# Mutating a minibinder against Na(+)-translocating NADH-quinone reductase subunit F

The target is Na(+)-translocating NADH-quinone reductase subunit F from Bacteroidota, possibly a single domain of it.

Target sequence: MNIVGRELEADGFEFMAVNSKPKKNPQFMCLKEKKLHFIVVRNVVYPKNPRAYDTVFMKKMKENAEKFEARAYYAGVGLSNATDQKLPVSLNEDYVVDYDGLIEV

Starting binder sequence: SDDEDEFGFIIIPGKLKKPISEKKLKKILKKELEEYLKDDPDYKYEVEVFVVYGKDPNIANVLVNLGDVDDEYEDEIVEVVEDKVKEVIKNQ

Here is the predicted structure of the unmutated complex.
Amino acid sequence: MNIVGRELEADGFEFMAVNSKPKKNPQFMCLKEKKLHFIVVRNVVYPKNPRAYDTVFMKKMKENAEKFEARAYYAGVGLSNATDQKLPVSLNEDYVVDYDGLIEV
Amino acid sequence: SDDEDEFGFIIIPGKLKKPISEKKLKKILKKELEEYLKDDPDYKYEVEVFVVYGKDPNIANVLVNLGDVDDEYEDEIVEVVEDKVKEVIKNQ
């Protein structure tokens, strides 16, 4: 379970379903206070801004969520090389996470 | 982009005549999937059922979580589950 999932759990979200397959969205479907939440997670490599999401895609996700009386969110997880942010990010090297919570769309 | 358009969860909206038991529906779906998968009895899958009511208490979304199902089975299993959930709602 990644950083987004851990923070959702800590904030009292109940997980209904999780997508891990490529091109399947959203990544999380959660329930909190009897309301469905669709959460799209994107890993964003420096220097791209992890708070900047694909607005066309997220509009479609919002419209889909509204069909089910659900709220839609974007969770951008920024990744950078811990030694030098201009170096590539690798799972075999230290990296820094820049994650600042959910953005409701 | 178009390559991120696929919605990857089973959610069946429906107008309910009476509340649906998540436990009973889970058992019904497991039985249907067991029959569909009888030629591969060792195949592991999940079935979790959630019924989420909307603002109108007679309208609900029936969510079915199958976990990560192999691509080989996914389309057929989704269809089996969706059809059975719709049948249960219709036959209330």

All structures and binding effects here are computed rather than measured, so they may be mistaken.

## p.Asp2Glu and p.Gly54His

Together, p.Asp2Glu and p.Gly54His are expected to enhance affinity. In a binder loop, Gly54 only grazes the target's Glu69, whereas histidine rests against both Phe68 and Glu69. Glu2 finds no stable partner in this model, so the added ring is the likelier cause, though neither mutation is tested alone. This design becomes the parent sequence.

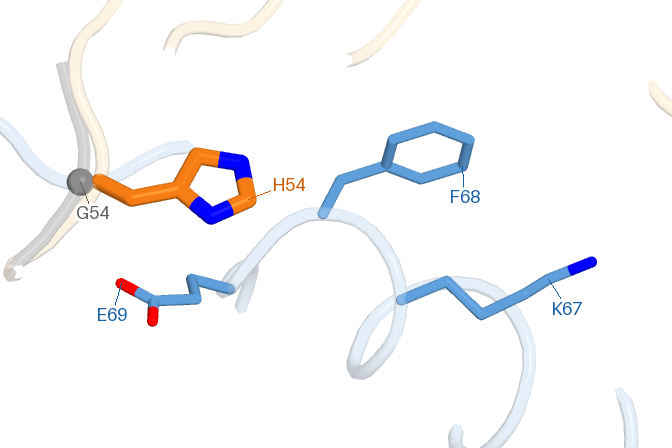
p.Gly54His beside the target's Lys67, Phe68 and Glu69, with the old residue in gray, the new in orange and the target in blue. Throughout, dashed lines are the polar contacts of just the one model drawn; the text goes by what most predictions agree on, which may be fewer bonds.

## p.Gly8Gln

With p.Gly8Gln, the design is a far poorer predicted binder. The parent's Gly8 forms a backbone-to-backbone hydrogen bond with the target's Asn25, but the mutant cannot be placed reliably. This loop probably needs glycine's small size or backbone freedom.

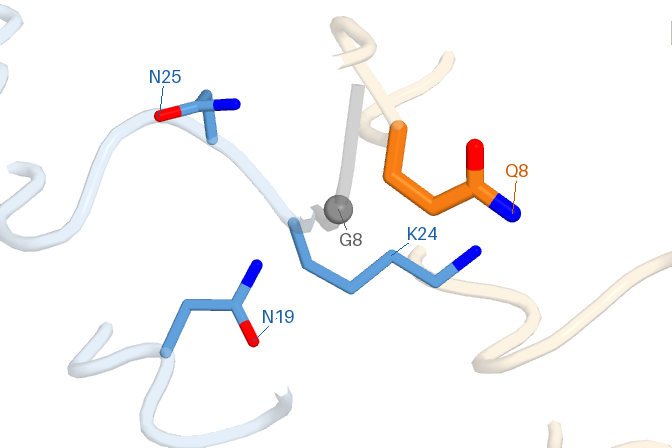
p.Gly8Gln near the target's Asn19, Lys24 and Asn25.

## p.Phe9Gln and p.Asn65His

Combining p.Phe9Gln with p.Asn65His is expected to reduce affinity sharply, and no dependable binding mode emerges. The binder's Phe9 normally nestles among the target's Ala17, Val18, Asn19, Pro26, Phe28 and Met29, a largely nonpolar site that should suit glutamine poorly. Binder Asn65 hydrogen-bonds to the backbone of target Met16, so either loss could matter.

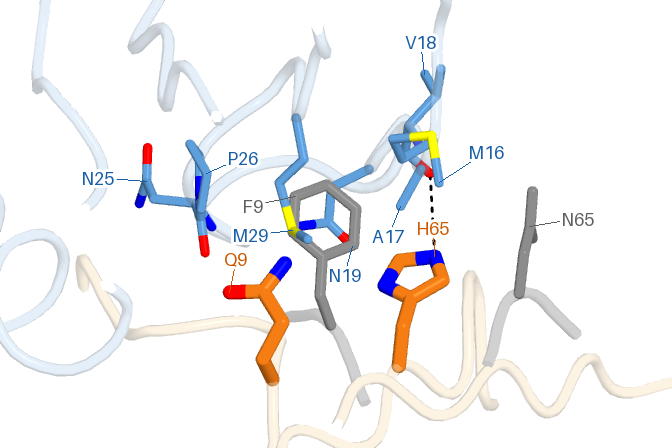
p.Phe9Gln and p.Asn65His with target residues including Met16, Ala17, Pro26 and Met29.

## p.Val51Ile and p.His54Asp

The design carrying p.Val51Ile and p.His54Asp is a much poorer predicted binder, with an uncertain position on the target. Binder Val51 has no lasting target contact to lose. Aspartate, however, replaces the ring lying against the target's Phe68 and could repel Glu69, making it the stronger suspect.

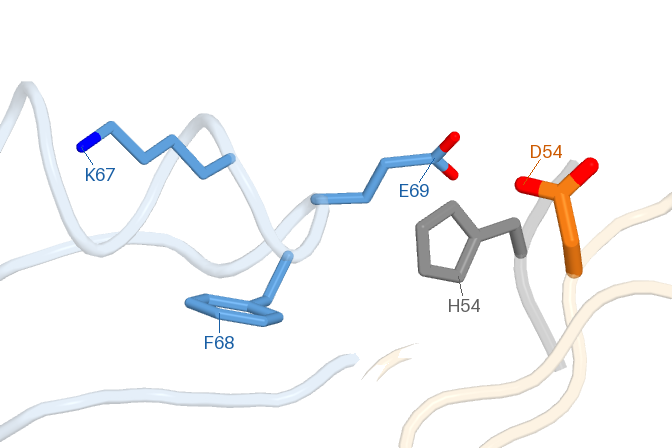
p.His54Asp near the target's Lys67, Phe68 and Glu69.

## p.Asp70Ser

Predicted affinity is essentially unchanged by p.Asp70Ser. Either residue in this binder loop only brushes the target's Lys21, so the charge seems dispensable. The parent sequence stays.

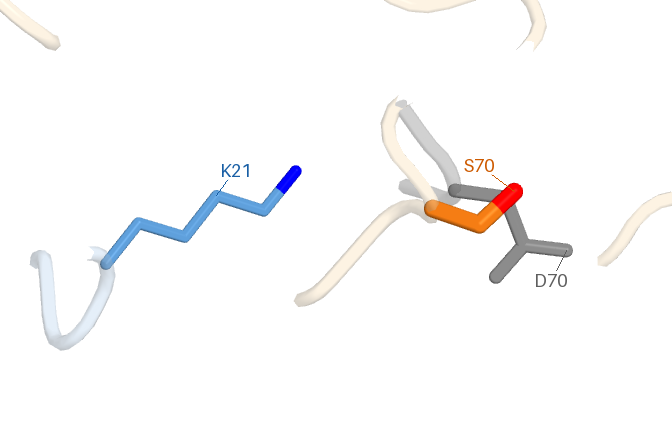
p.Asp70Ser beside the target's Lys21.

## p.Asp5Glu and p.Pro13Lys

The pair p.Asp5Glu and p.Pro13Lys gives a better predicted binder. Glu5 keeps aspartate's contacts with the target's Asn25 and Phe57, while its longer side chain reaches Lys23 and forms a salt bridge with Arg42. On the binder's first strand, Lys13 retains proline's contact with target Phe68, leans against Lys67 and hydrogen-bonds to that residue's backbone. Either may help, and both enter the parent sequence.

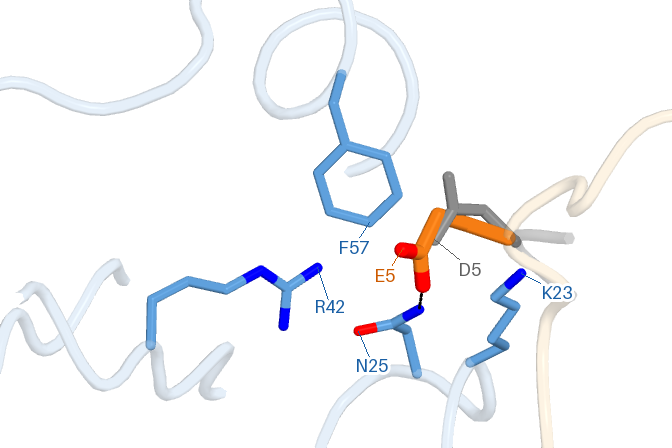
p.Asp5Glu among the target's Lys23, Asn25, Arg42 and Phe57.

## p.Leu63Ile

On the binder's third strand, p.Leu63Ile is expected to enhance affinity. The parent's leucine touches the target's Met16 and Met29, and isoleucine also reaches Leu36. Its branching near the backbone suits strands and may fit this greasy patch better, even though binder Ile11 and Val52 slip away from Met29 and Met16, respectively. Ile63 is carried forward.

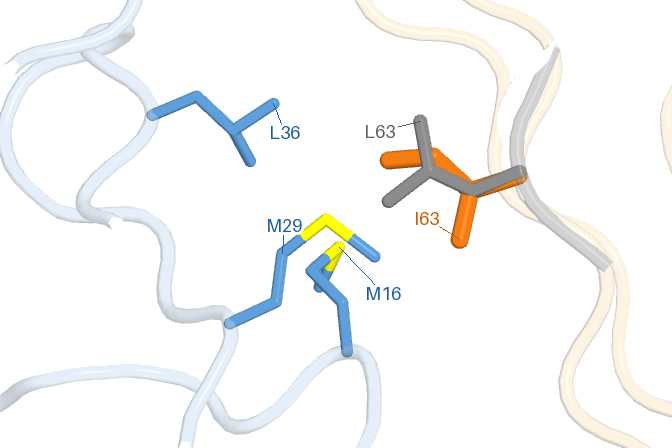
p.Leu63Ile against the target's Met16, Met29 and Leu36.

## p.Lys55Tyr and p.Asp71Ser

Introducing p.Lys55Tyr and p.Asp71Ser leaves predicted affinity about the same. Binder residue 55 hydrogen-bonds to the target's Glu69 through its backbone, which tyrosine does too. Ser71 gives up a salt bridge with target Lys21, apparently at little cost, perhaps because binder Glu74 also pairs with that lysine. Neither mutation is kept.

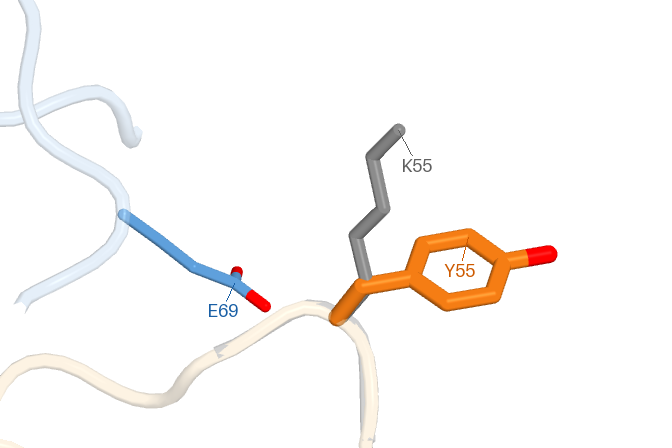
p.Lys55Tyr next to the target's Glu69.

## p.Glu2Asp and p.Glu4Lys

With p.Glu2Asp and p.Glu4Lys, the design is a comparable predicted binder. In the current parent, Glu2 forms a salt bridge with the target's Arg42 and lies against Phe57 and the like-charged Asp54, while Glu4 pairs with target Lys23. Both bridges disappear in the mutant, suggesting that these pairings near the chain's end add little. The parent sequence is retained.

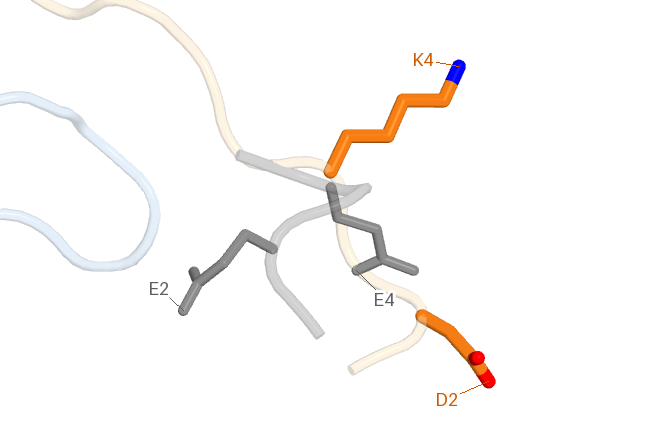
p.Glu2Asp and p.Glu4Lys, with the old binder laid onto the new pose and no target residue close enough to draw.

## p.Glu5Met and p.Phe50Leu

Making p.Glu5Met alongside p.Phe50Leu is expected to reduce affinity greatly. Met5 still touches the target's Phe57 but loses the hydrogen bond to Asn25 and the contact with Lys23, which binder Glu4 also releases. Leu50 still meets target Met16, with a smaller side chain than phenylalanine. The cost could come from either site.

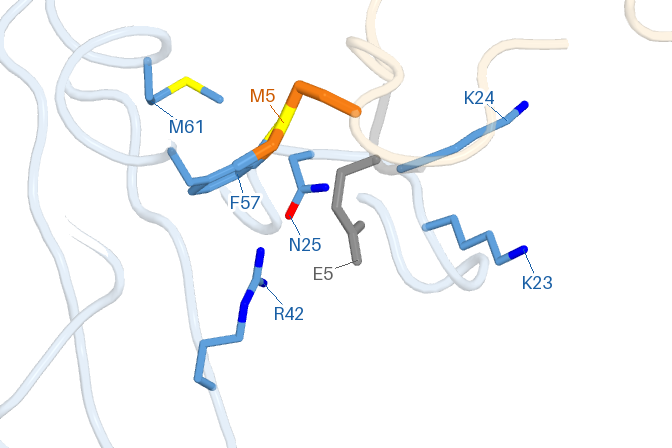
p.Glu5Met near target residues including Lys23, Asn25, Arg42 and Phe57.

## p.Asn65Leu

On its own, p.Asn65Leu makes a poorer predicted binder. Leucine contacts the target's Met16 and Ala17 but cannot reproduce asparagine's hydrogen bond to the Met16 backbone. Other contacts shift too, with binder Phe9 leaving target Phe28 and binder Val69 losing its backbone bond to Lys21. The amide may help align the binder along this target strand.

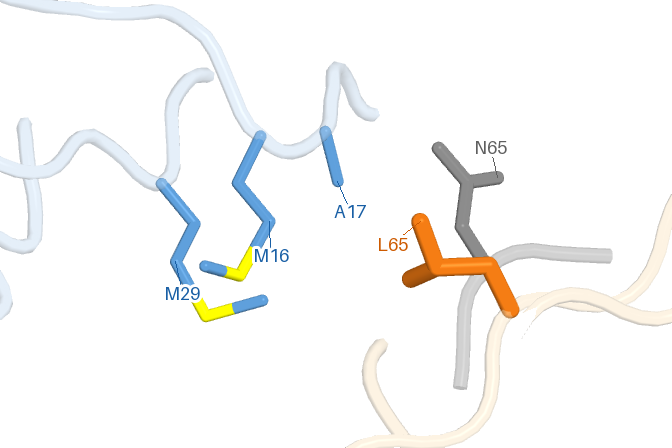
p.Asn65Leu by the target's Met16, Ala17 and Met29.

## p.Glu2Asp and p.His54Arg

Pairing p.Glu2Asp with p.His54Arg is expected to reduce affinity. Asp2 trades the target's Arg42 for a salt bridge with Lys60. Arg54 preserves the contacts with target Phe68 and Glu69 and hydrogen-bonds to the Lys67 backbone, but binder Lys13 loses its own bond there and its contact with Phe68. The two long, positive side chains may be competing for one spot.

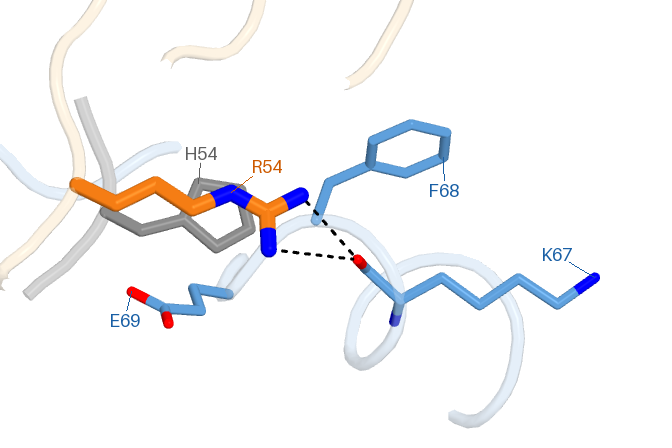
p.His54Arg beside the target's Lys67, Phe68 and Glu69.

## p.Phe7Gln

The p.Phe7Gln design is a poorer predicted binder. The binder's Phe7 lies against the target's Pro26, Phe38 and Asn64, while glutamine offers only a hydrogen bond to Asn64. That bond apparently cannot repay the lost nonpolar contact.

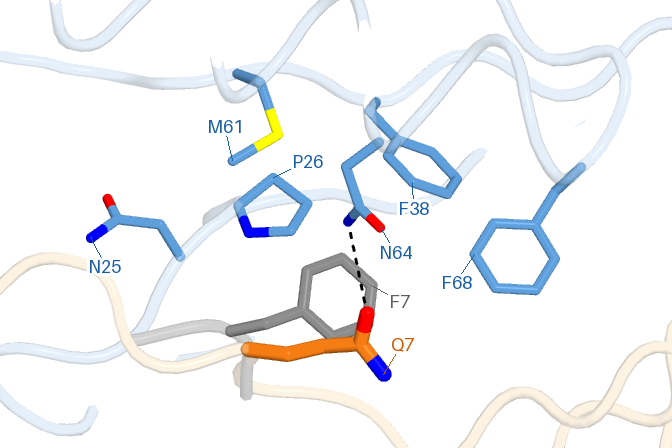
p.Phe7Gln among target residues including Pro26, Phe38 and Asn64.

## p.Phe9Leu and p.Asn65Leu

Together, p.Phe9Leu and p.Asn65Leu are expected to reduce affinity severely, leaving no trustworthy model of the complex. Since p.Asn65Leu alone is less damaging, the extra penalty points to binder position 9. Leucine is hydrophobic but probably cannot fill the space that phenylalanine occupies around the target's Pro26 and Met29.

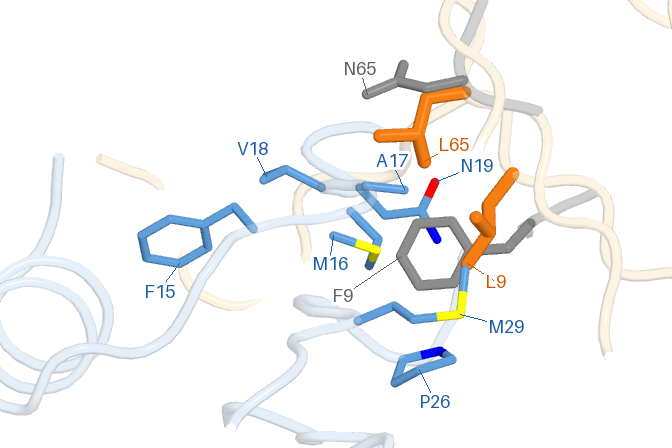
p.Phe9Leu and p.Asn65Leu laid onto the earlier design's pose, near target residues including Met16, Ala17, Pro26 and Met29.

## p.Glu2Asp and p.Glu5Asp

The mutations p.Glu2Asp and p.Glu5Asp have little effect on predicted affinity. Asp2 switches its salt bridge from the target's Arg42 to Lys23, while Asp5 only skims Lys23, Asn25 and Phe57, which glutamate engages. This acidic stretch seems able to rearrange, hinting that Lys13 supplied much of the earlier gain. The parent sequence stands.

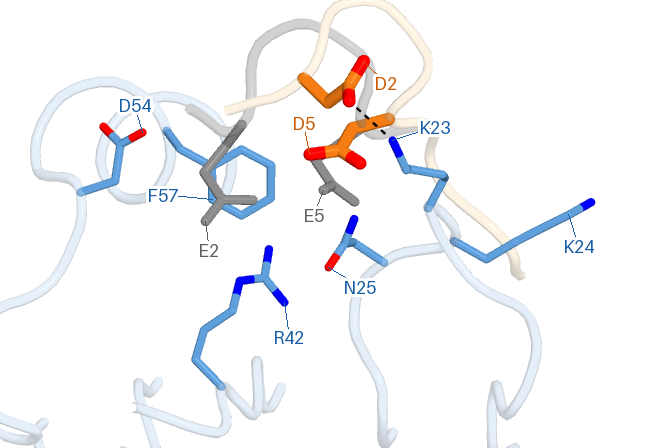
p.Glu5Asp and p.Glu2Asp near target residues including Lys23, Asn25, Arg42 and Phe57.

## p.Val52Ala and p.His54Leu

With p.Val52Ala and p.His54Leu, the design is a far poorer predicted binder. Shortening binder residue 52 nearly removes its contact with the target's Leu31, and Leu54 keeps Glu69 but loses Phe68. Both mutations plausibly loosen this side of the interface, and their effects cannot be separated.

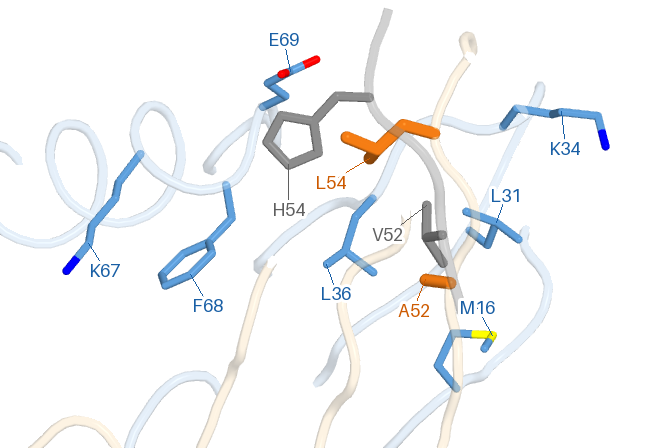
p.His54Leu and p.Val52Ala with target residues including Leu31, Phe68 and Glu69.

## p.Phe7Gly and p.Ile63Leu

The combination of p.Phe7Gly and p.Ile63Leu is expected to reduce affinity substantially. Gly7 abandons the target's Pro26, Phe38 and Asn64, and Leu63 no longer reaches Leu36. New backbone hydrogen bonds from binder Glu5 and Glu6 do not compensate. Earlier single mutations favor both Phe7 and Ile63, so each change probably contributes.

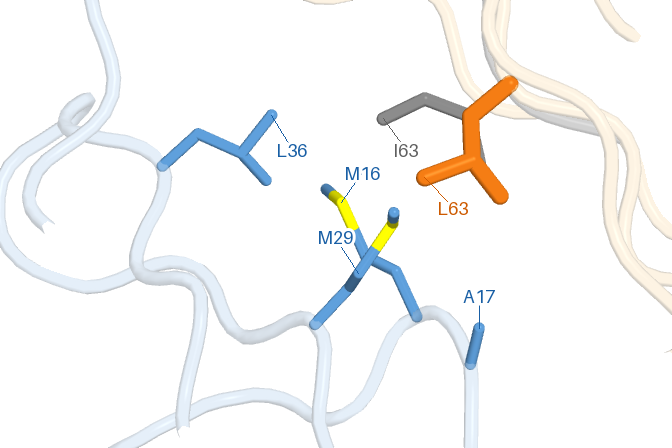
p.Ile63Leu near the target's Met16, Ala17, Met29 and Leu36.

## The final design and what the target wants

The best design carries p.Asp2Glu, p.Asp5Glu, p.Pro13Lys, p.Gly54His and p.Leu63Ile. It is a far better predicted binder than the starting sequence, with a confidently modelled interface.

Final binder sequence: SEDEEEFGFIIIKGKLKKPISEKKLKKILKKELEEYLKDDPDYKYEVEVFVVYHKDPNIANVIVNLGDVDDEYEDEIVEVVEDKVKEVIKNQ

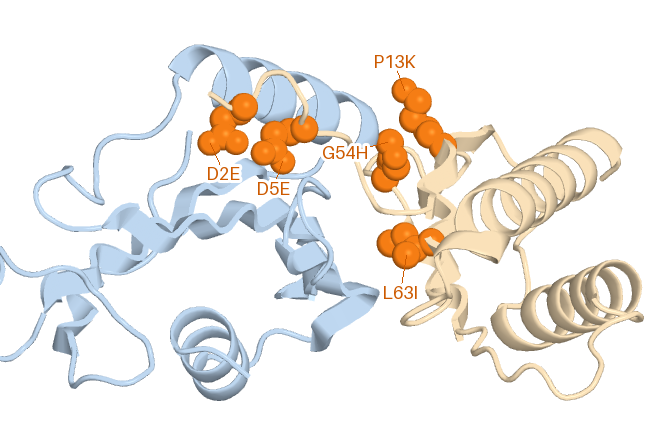
The final complex, with the target in pale blue, the binder in pale orange and side chains that differ from the start as orange spheres.

The predictions favor a binder loop with aromatic rings at positions 7 and 9, covering the target's surface around Pro26, Met29 and Phe38. Glycine belongs between them, where its backbone pairs with target Asn25.

On the binder's strands, they favor Ile63 against the target's Met16, Met29 and Leu36, and Asn65 for its hydrogen bond to the Met16 backbone. Binder Phe50 and Val52 look worth preserving, while His54 and Lys13 suit the target's Lys67 to Glu69 stretch, although these are only tested in paired mutations.

The binder's peripheral charges at positions 2, 4, 70 and 71 appear more forgiving, and position 5 accepts either acidic residue. The predictions argue against shrinking the hydrophobic side chains or making them polar, adding a side chain at position 8, or replacing the Asn65 amide with leucine. Designs with methionine at position 5, or with aspartate, arginine or leucine at position 54, are also poorer predicted binders, though each carries a second mutation.